Side-chain changes in a nanobody designed against a Lachnospiraceae poly(A) polymerase

The target was a poly(A) polymerase from Lachnospiraceae, possibly a single domain of it.

Target sequence: MRIKANINVINFLRQVQKCRGEVLFETSEGDRIALKSTLSQYIFCTIARQPDLLQSCTIRFAQKNDKIFLKDFLYSDPNSSK

Starting nanobody, numbered sequentially rather than by an antibody scheme: EVQLVESGGGLVQPGRSLTLSCAASGFPFSGALMGWYRQAPGKQRELVAAIFLSATYYADSVKGRFTISRDNAKNSIYLQMNSLRPEDTALYYCARIRTDVPGYSGTVWGQGTQVTVSS

Predicted complex (target, then binder):
């Protein structure tokens, strides 16, 4: 699922912490960082100041029900549900 | 397979500079979370600096003195170390850091390059 431009990063990361499973930030080349980690949150904050770079990346959920916590920050992905 | 080869370590006097290099292969480099760790004798390995895309991270102990950079054309990262202090003495490891598994168990390390800062 792709991230919307100009999100409130603090609110986004608070919602990530509410997720029960891992929340992965994935590049177009398929490398991943787990957003619950402190290092990854620091990195994400830096990337989020670059909207084109942020929008080139996607969010993946270890538990698909967790996507409700981030619904307001993500575009609907045709392949992300049923 | 992932391979990381560090170079550039040595013996230097306090206040001097040194540049570490890491050549990487076996994975898509430009999207990878890369970093430098160090381990002094009797201490735990610590993250010194990391880079993901254009974003950088530095440990407080090195902020303002060390600079990480990457060259995607050469599949390499660098650590510019300025104003070196005796407490920077350590074995420095290049790493492809994986945060997506418990305990970062998928992280790959190089063999390390020794940096010794001594008068």
């Amino acid at each position: 699922m792709r991230i919307k431009a100009n999100i409130n990063v603090i609110n986004f990361l608070r919602q990530v912490q509410k997720c029960r499973g891992e929340v992965l930030f994935e590049t177009s080349e398929g490398d991943r960082i787990a957003l619950k980690s402190t290092l990854s949150q620091y990195i994400f904050c830096t990337i989020a100041r670059q909207p084109d770079l942020l929008q080139s990346c996607t969010i993946r959920f270890a538990q698909k029900n967790d996507k409700i916590f981030l619904k307001d920050f993500l575009y609907s992905d045709p392949n992300s549900s049923k | 397979e992932v391979q990381l080869v560090e170079s550039g370590g040595g013996l230097v006097q306090p206040g001097r500079s040194l540049t570490l290099s890491c050549a990487a292969s076996g994975f898509p480099f430009s999207g990878a979370l890369m970093g430098w760790y160090r381990q002094a004798p009797g201490k735990q390995r610590e993250l010194v600096a990391a880079i993901f895309l254009s974003a950088t991270y530095y440990a407080d102990s090195v902020k303002g003195r060390f600079t990480i950079s990457r060259d995607n054309a050469k599949n390499s990262i660098y650590l510019q170390m300025n104003s070196l202090r005796p407490e920077d003495t350590a074995l420095y490891y290049c790493a492809r850091i994986r945060t997506d598994v418990p305990g970062y168990s998928g992280t790959v390390w190089g063999q390390g390059t020794q940096v010794t800062v001594s008068s």

Every structure and outcome described here was predicted by computation, and none was measured.

The first candidate carried Ala32Arg and Ser105Gly. In its parent, the starting nanobody, Ala32 in CDR1 grazed target Asp31, and Ser105 in CDR3 had no lasting target contact. The pair was predicted to be harmless but no help, and was not kept. The arginine lay against target Asp31, forming a salt bridge and a backbone hydrogen bond, whose value may have been offset by the cost of removing water from the charges.

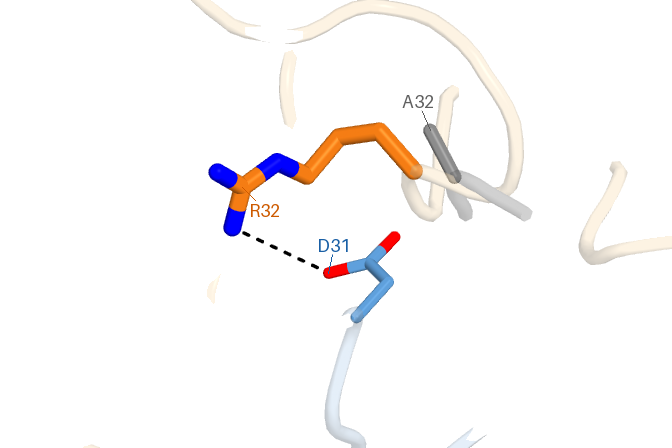
Ala32Arg is shown beside target Asp31, with the old side chain in gray, the new one in orange and the target in blue. Only one of the repeated predictions is pictured each time, with dashes for its possible hydrogen bonds; a bond that most other predictions lack is treated as absent in the text.

Pro28Asp and Thr99Ser came next. Binder Pro28 in CDR1 did not engage the target, whereas Thr99 in CDR3 rested on target Ser37 and hydrogen-bonded to target Ser40 and the backbone of target Ala34. Predicted binding was weaker, and the model could not place the nanobody reliably. Serine retains the hydroxyl but lacks the methyl group that may orient it, although losing the proline could also have loosened CDR1.

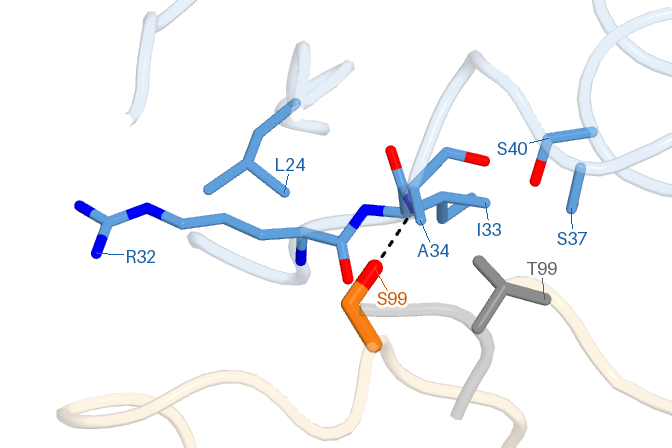
Thr99Ser is shown among target Leu24, Arg32, Ile33, Ala34, Ser37 and Ser40.

Ala32Arg was then paired with Asp100Glu. Binder Ala32 lay just within reach of target Asp31, and Asp100 in CDR3 brushed target Leu24, Arg32 and Ala34. The predicted effect was neutral, so the parent stayed. The arginine again formed its salt bridge and binder Tyr104 gained contact with target Leu39, but the glutamate remained as loosely engaged as the aspartate had been.

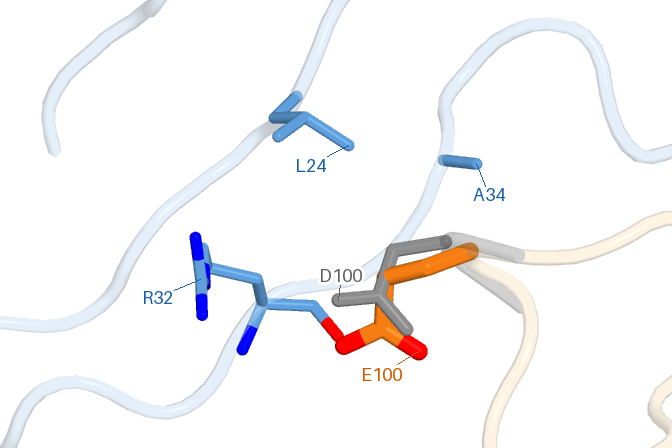
Asp100Glu is shown with target Leu24, Arg32 and Ala34.

Ser30Ala removed a CDR1 hydroxyl that hydrogen-bonded to target Glu29. By the model, this candidate was about as likely to bind as the parent, which it did not replace. Alanine made only glancing contact with the glutamate, suggesting that the hydrogen bond had been worth little.

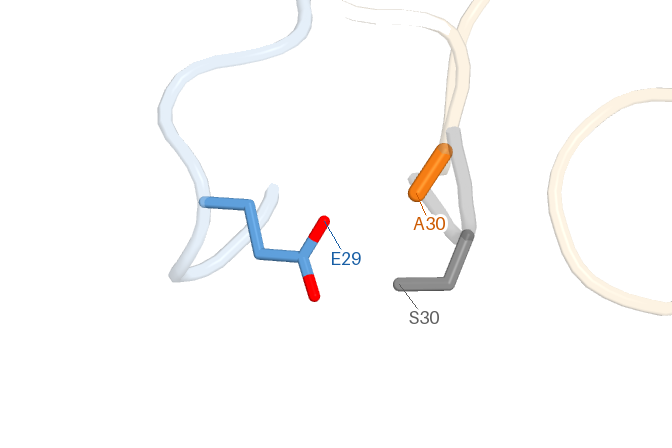
Ser30Ala is shown next to target Glu29.

The next candidate altered CDR3 with Tyr104Asn and Thr107Asn. The tyrosine had leaned on target Ser37 and hydrogen-bonded to it, while the threonine had no regular partner on the target. Together the changes were predicted to be helpful, and this candidate became the parent. Neither asparagine held a target contact, so the contacts did not explain the gain; an effect on the shape of the loop was one possibility.

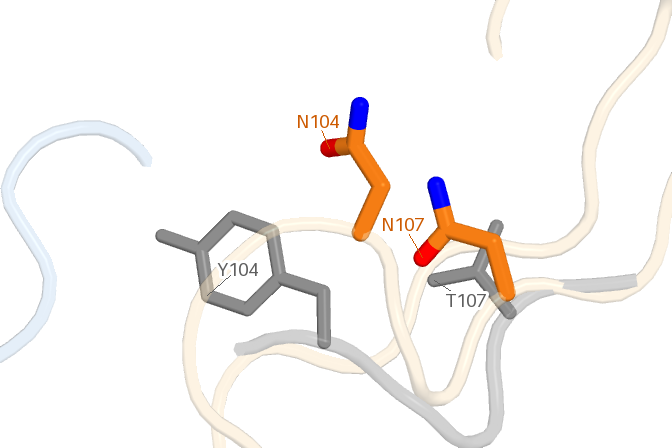
Tyr104Asn and Thr107Asn are shown with the earlier binder overlaid on the new pose, with no target residue near enough to draw.

Phe52Leu and Ala55Tyr both fell in CDR2. Binder Phe52 sat against target Phe25, Thr27, Ile33, Ile43 and Ile47, and Ala55 against target Thr46 and Ile47. The candidate was far less likely to bind, by the model, and no dependable pose emerged. Leucine may have covered too little of this hydrophobic patch, or tyrosine may have crowded a space suited to a methyl group.

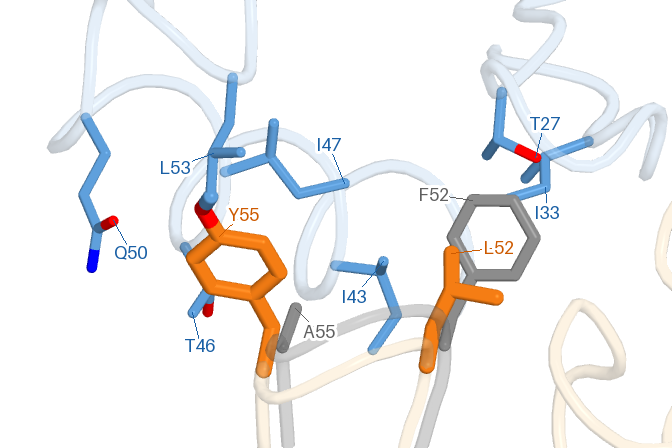
Phe52Leu and Ala55Tyr are shown with target Thr27, Ile33, Ile43, Thr46, Ile47, Gln50 and Leu53.

Ser54Arg was tried with Thr99Val. Binder Ser54 in CDR2 hydrogen-bonded to target Gln50, and Thr99 to target Ala34 and Ser40. The predicted effect was negative. The arginine reached target Asp52 in a salt bridge and touched target Leu53, and binder Leu33 gained a backbone hydrogen bond to target Asp31. Valine fitted against target Ile33, Ala34 and Ser37 without the threonine's hydrogen bonds, a loss that may have outweighed those additions.

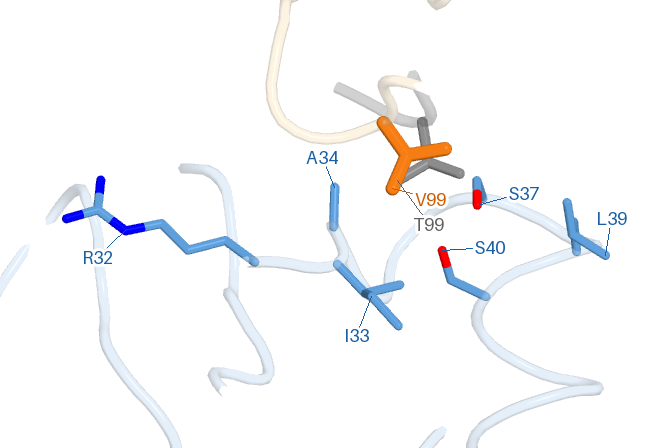
Thr99Val is shown amid target Arg32, Ile33, Ala34, Ser37, Leu39 and Ser40.

Thr99Tyr and Asp100Val replaced adjacent CDR3 residues, the threonine that met target Ala34, Ser37 and Ser40 and the aspartate that skimmed Ala34. Predicted binding was much weaker, with no well-defined complex. Tyrosine carries its hydroxyl much farther from the backbone and probably could not fit the threonine's niche, though the valine may have contributed.

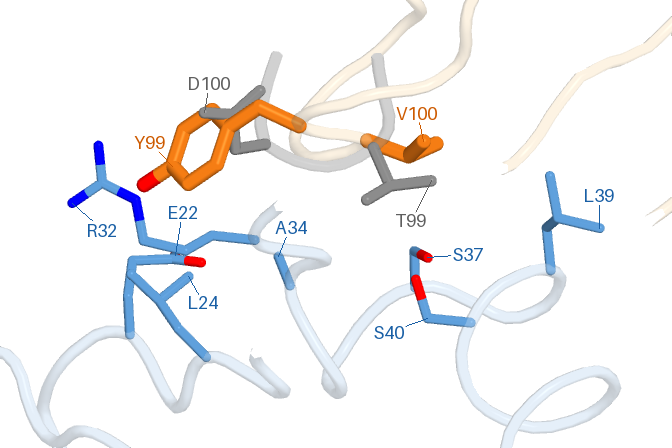
Thr99Tyr and Asp100Val are shown with target Glu22, Leu24, Arg32, Ala34, Ser37, Leu39 and Ser40.

In CDR1, Gly31His was combined with Leu33Ala. The glycine lay at the fringe of target Glu29 and Asp31, and the leucine pressed on target Ile33 and Ile43. These changes were predicted to be very harmful, and the nanobody's placement became uncertain. Shortening the leucine may have left a hydrophobic gap, and histidine may have strained a loop that relied on glycine's flexibility.

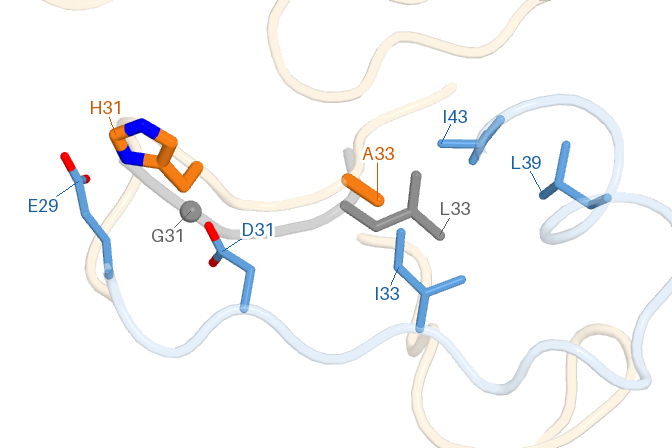
Gly31His and Leu33Ala are shown with target Glu29, Asp31, Ile33, Leu39 and Ile43.

Leu33Met changed only that leucine, the neighbor of target Ile33 and Ile43. The candidate was level with the parent by the score and was not adopted. Methionine kept both contacts and added target Leu39, so a flexible hydrophobic chain of similar size appeared to serve equally well.

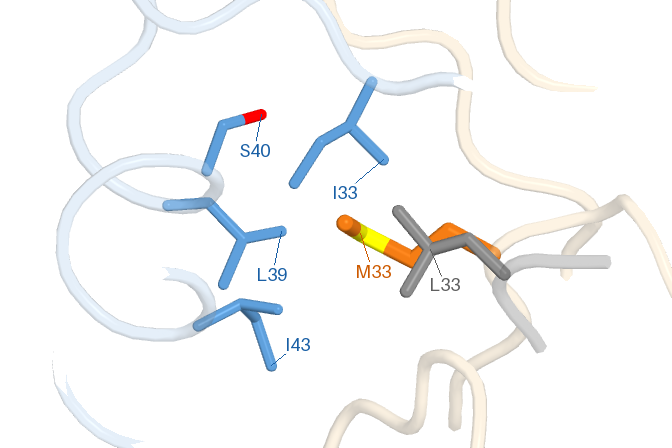
Leu33Met is shown against target Ile33, Leu39, Ser40 and Ile43.

Ser30Arg put a positive charge in place of the binder serine that hydrogen-bonded to target Glu29. Predicted binding was essentially unchanged, and the parent was retained. The arginine hardly met the glutamate and formed no salt bridge. As with alanine, the result implied that this position mattered little.

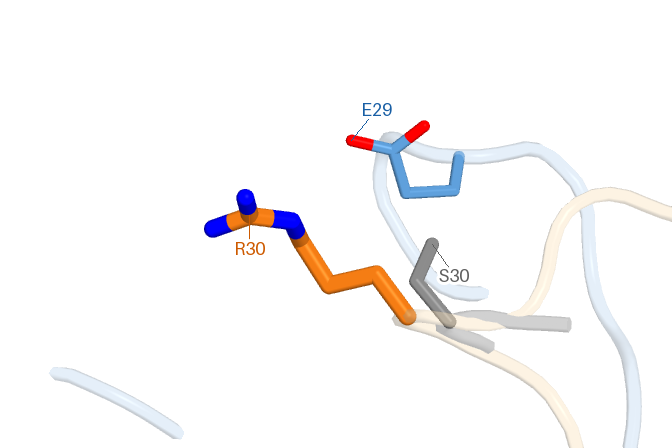
Ser30Arg is shown near target Glu29.

Another candidate joined Ala32Arg to Arg98Asp. Binder Ala32 had only slight contact with target Asp31, and Arg98 in CDR3 had no persistent target contact. The predicted effect was positive, and both changes passed into a new parent. The introduced arginine merely grazed target Asp31, but binder Phe52 now also reached target Asp31 and Arg32, and binder Ala50 met target Leu39. The hydrogen bond from binder Ser54 to target Gln50 disappeared. Since Ala32Arg had brought no gain in earlier pairings, the charge reversal at 98 may have helped indirectly, although it was not tested alone.

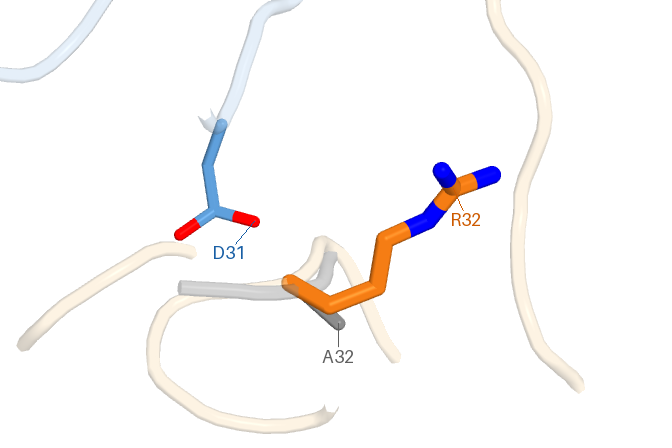
Ala32Arg is shown alongside target Asp31.

Pro28Thr and Asp98Arg then changed two binder residues that lacked stable target contacts, the latter restoring the original arginine. The candidate was far inferior by the score. Neither new residue engaged the target. Binder Phe52 lost contact with target Arg32, while binder Arg32 gained a salt bridge to target Asp31, Ser54 regained its bond to target Gln50, and Ala55 met target Ile43. These contacts did not readily explain so large a decline, which may have reflected altered loop shape or charge.

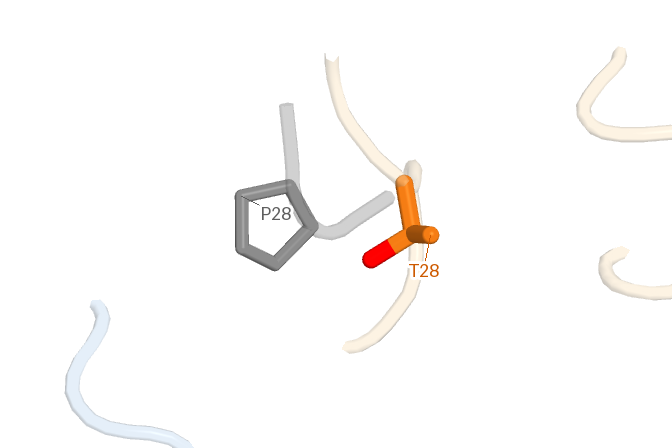
Pro28Thr is shown with the earlier binder overlaid on the new pose, with no target residue near enough to draw.

Thr99Val was next made alone, at the binder residue that touched target Ser37 and hydrogen-bonded to target Ala34 and Ser40. It was predicted to be very harmful, and the model found no convincing pose. Valine has nearly the shape of threonine, with a methyl in place of the hydroxyl, so this comparison pointed to the hydroxyl and its hydrogen bonds as the important feature.

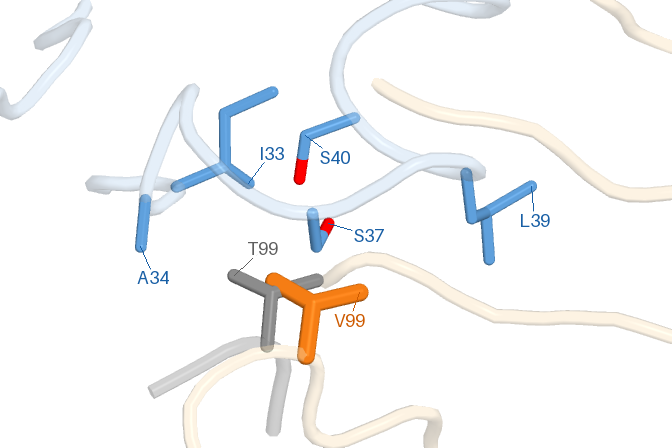
Thr99Val is shown with target Ile33, Ala34, Ser37, Leu39 and Ser40.

Gly31His was paired this time with Phe52Tyr. Binder Gly31 brushed target Asp31, while Phe52 was surrounded by target Phe25, Thr27, Asp31, Arg32, Ile33, Ile43 and Ile47. By the model, binding became far less likely, and no trustworthy arrangement was found. Burying a hydroxyl in a largely nonpolar site could have been costly, but the histidine, present in an earlier steep decline, was equally suspect.

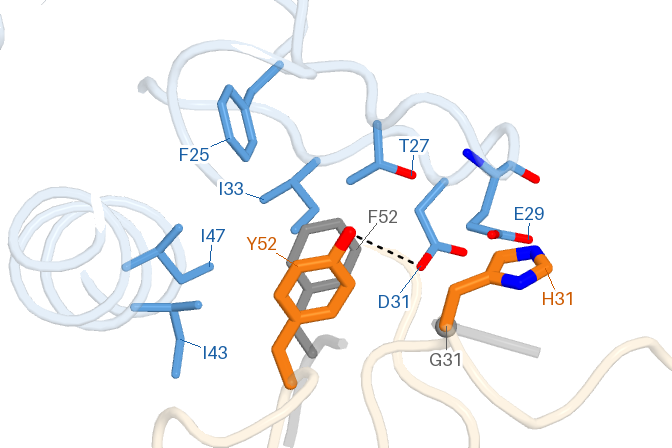
Phe52Tyr and Gly31His are shown with target Phe25, Thr27, Glu29, Asp31, Ile33, Ile43 and Ile47.

Arg32Ser and Asp98Arg followed. Binder Arg32 lightly touched target Asp31, and Asp98 had no settled target contact. Predicted binding was weaker. The serine made a backbone hydrogen bond to target Asp31, and the restored arginine again found no partner. Both candidates that gave up Asp98 had thus declined, consistent with an indirect role for it, though each carried a second change.

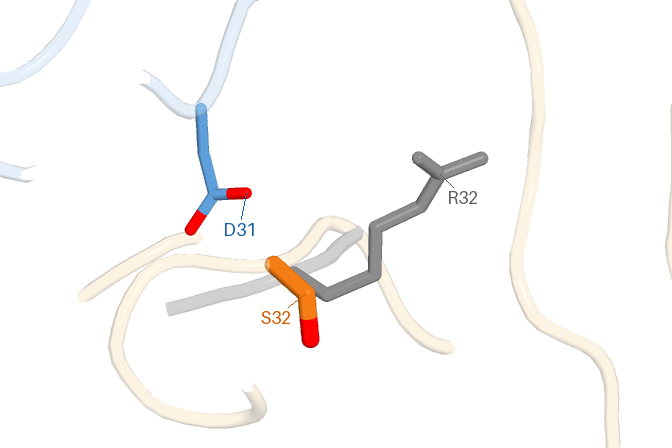
Arg32Ser is shown beside target Asp31.

Gly31Asn and Arg32Ser replaced neighboring CDR1 residues, each in marginal contact with target Asp31. The predicted effect was strongly negative. The asparagine lay against target Thr27 and Asp31 and hydrogen-bonded to target Glu29, the serine made its backbone bond to target Asp31, and binder Ala55 reached target Ile43. Binder Phe52, however, lost contact with target Asp31 and Arg32. A side chain at binder position 31 may have gained polar contacts at the expense of the phenylalanine's fit.

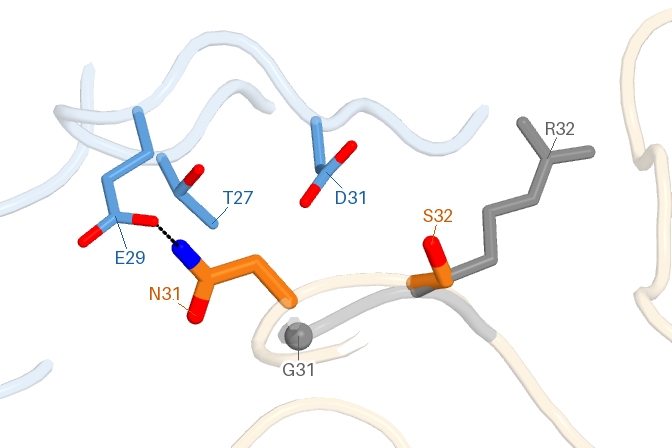
Gly31Asn and Arg32Ser are shown with target Thr27, Glu29 and Asp31.

Leu33Phe enlarged the binder leucine, which in this parent rested on target Ile33. The candidate was inferior by the score. The ring touched target Ile33, Leu39 and Ile43, and binder Ala55 also met that last residue, but binder Thr99 lost its hydrogen bond to target Ser40. Because methionine had been tolerated, the ring's rigid bulk was the likely difficulty.

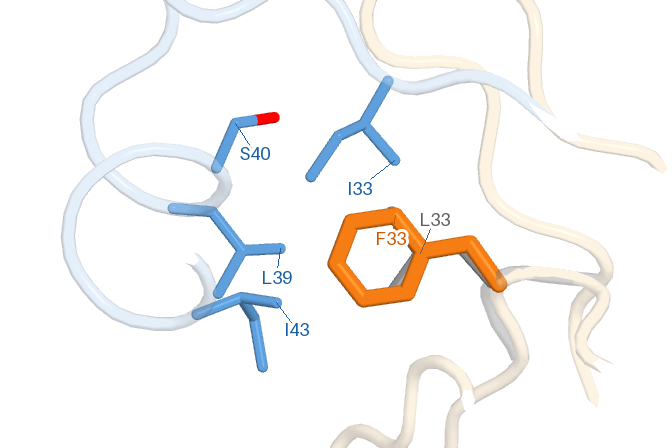
Leu33Phe is shown against target Ile33, Leu39, Ser40 and Ile43.

Asp100Glu, now on its own, lengthened a binder side chain that only skirted target Glu22, Leu24 and Ala34. Predicted binding was stronger, and the change was kept. The glutamate lay along target Leu24 and Arg32 and formed a salt bridge with the latter, while binder Leu33 gained contact with target Leu39. The extra methylene probably brought the charge within reach. The same change had formed no such bridge in an earlier candidate, so its value seemed to depend on the surrounding sequence.

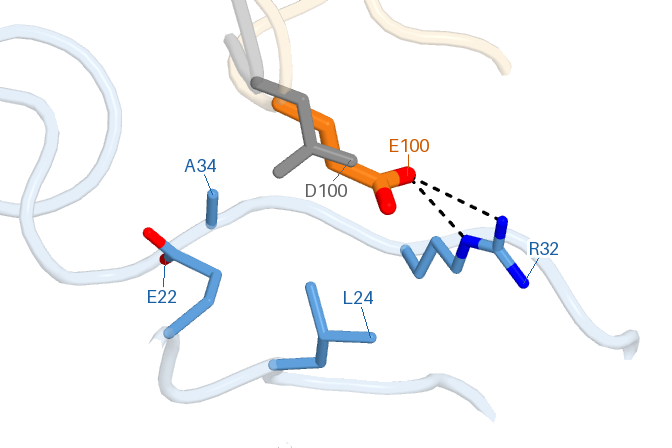
Asp100Glu is shown with target Glu22, Leu24, Arg32 and Ala34.

This last candidate was the best overall, carrying Ala32Arg, Arg98Asp, Asp100Glu, Tyr104Asn and Thr107Asn. It was far superior to the starting nanobody by the score, although its interface was predicted with only moderate confidence.

Final sequence: EVQLVESGGGLVQPGRSLTLSCAASGFPFSGRLMGWYRQAPGKQRELVAAIFLSATYYADSVKGRFTISRDNAKNSIYLQMNSLRPEDTALYYCARIDTEVPGNSGNVWGQGTQVTVSS

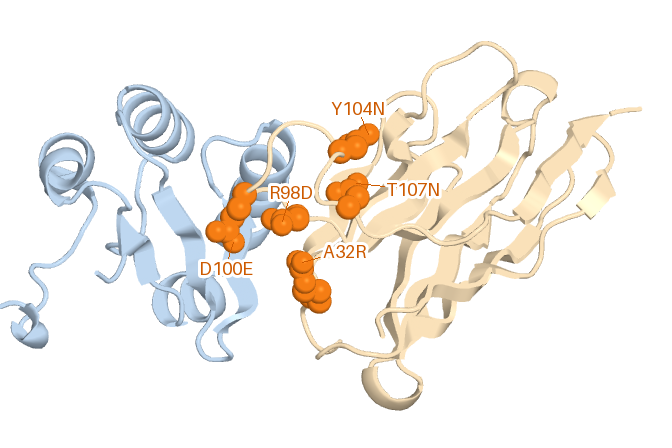
The whole final complex is shown with the target in pale blue, the binder in pale orange and the side chains that differ from the start as orange spheres.

The predictions favored a binder that covered the target's hydrophobic face with closely fitted side chains. Binder Phe52 lay at the center, against target Phe25, Ile33, Ile43 and Ile47, flanked by binder Leu53 and the small Ala55. Binder Leu33, Leu47, Ala50, Tyr57 and Ile97 gathered around target Leu39, with position 33 suited to leucine or methionine rather than phenylalanine. The favored polar anchors were in CDR3: threonine at 99, hydrogen-bonded to the backbone of target Ala34, and glutamate at 100, long enough to pair with target Arg32. Binder Arg32 with Asp98, and Asn104 with Asn107, were favored as pairs despite making little direct contact.

The predictions argued against replacing binder Thr99 and, less certainly because the changes came in pairs, against altering Pro28, Gly31, Phe52 or Ala55, shortening Leu33 or restoring arginine at 98. Binder position 30 was tolerant. Extra hydrogen bonds and salt bridges from CDR1 or CDR2 brought no predicted gain in the candidates that made them, and preserving the hydrophobic fit and the threonine's hydroxyl appeared to matter more.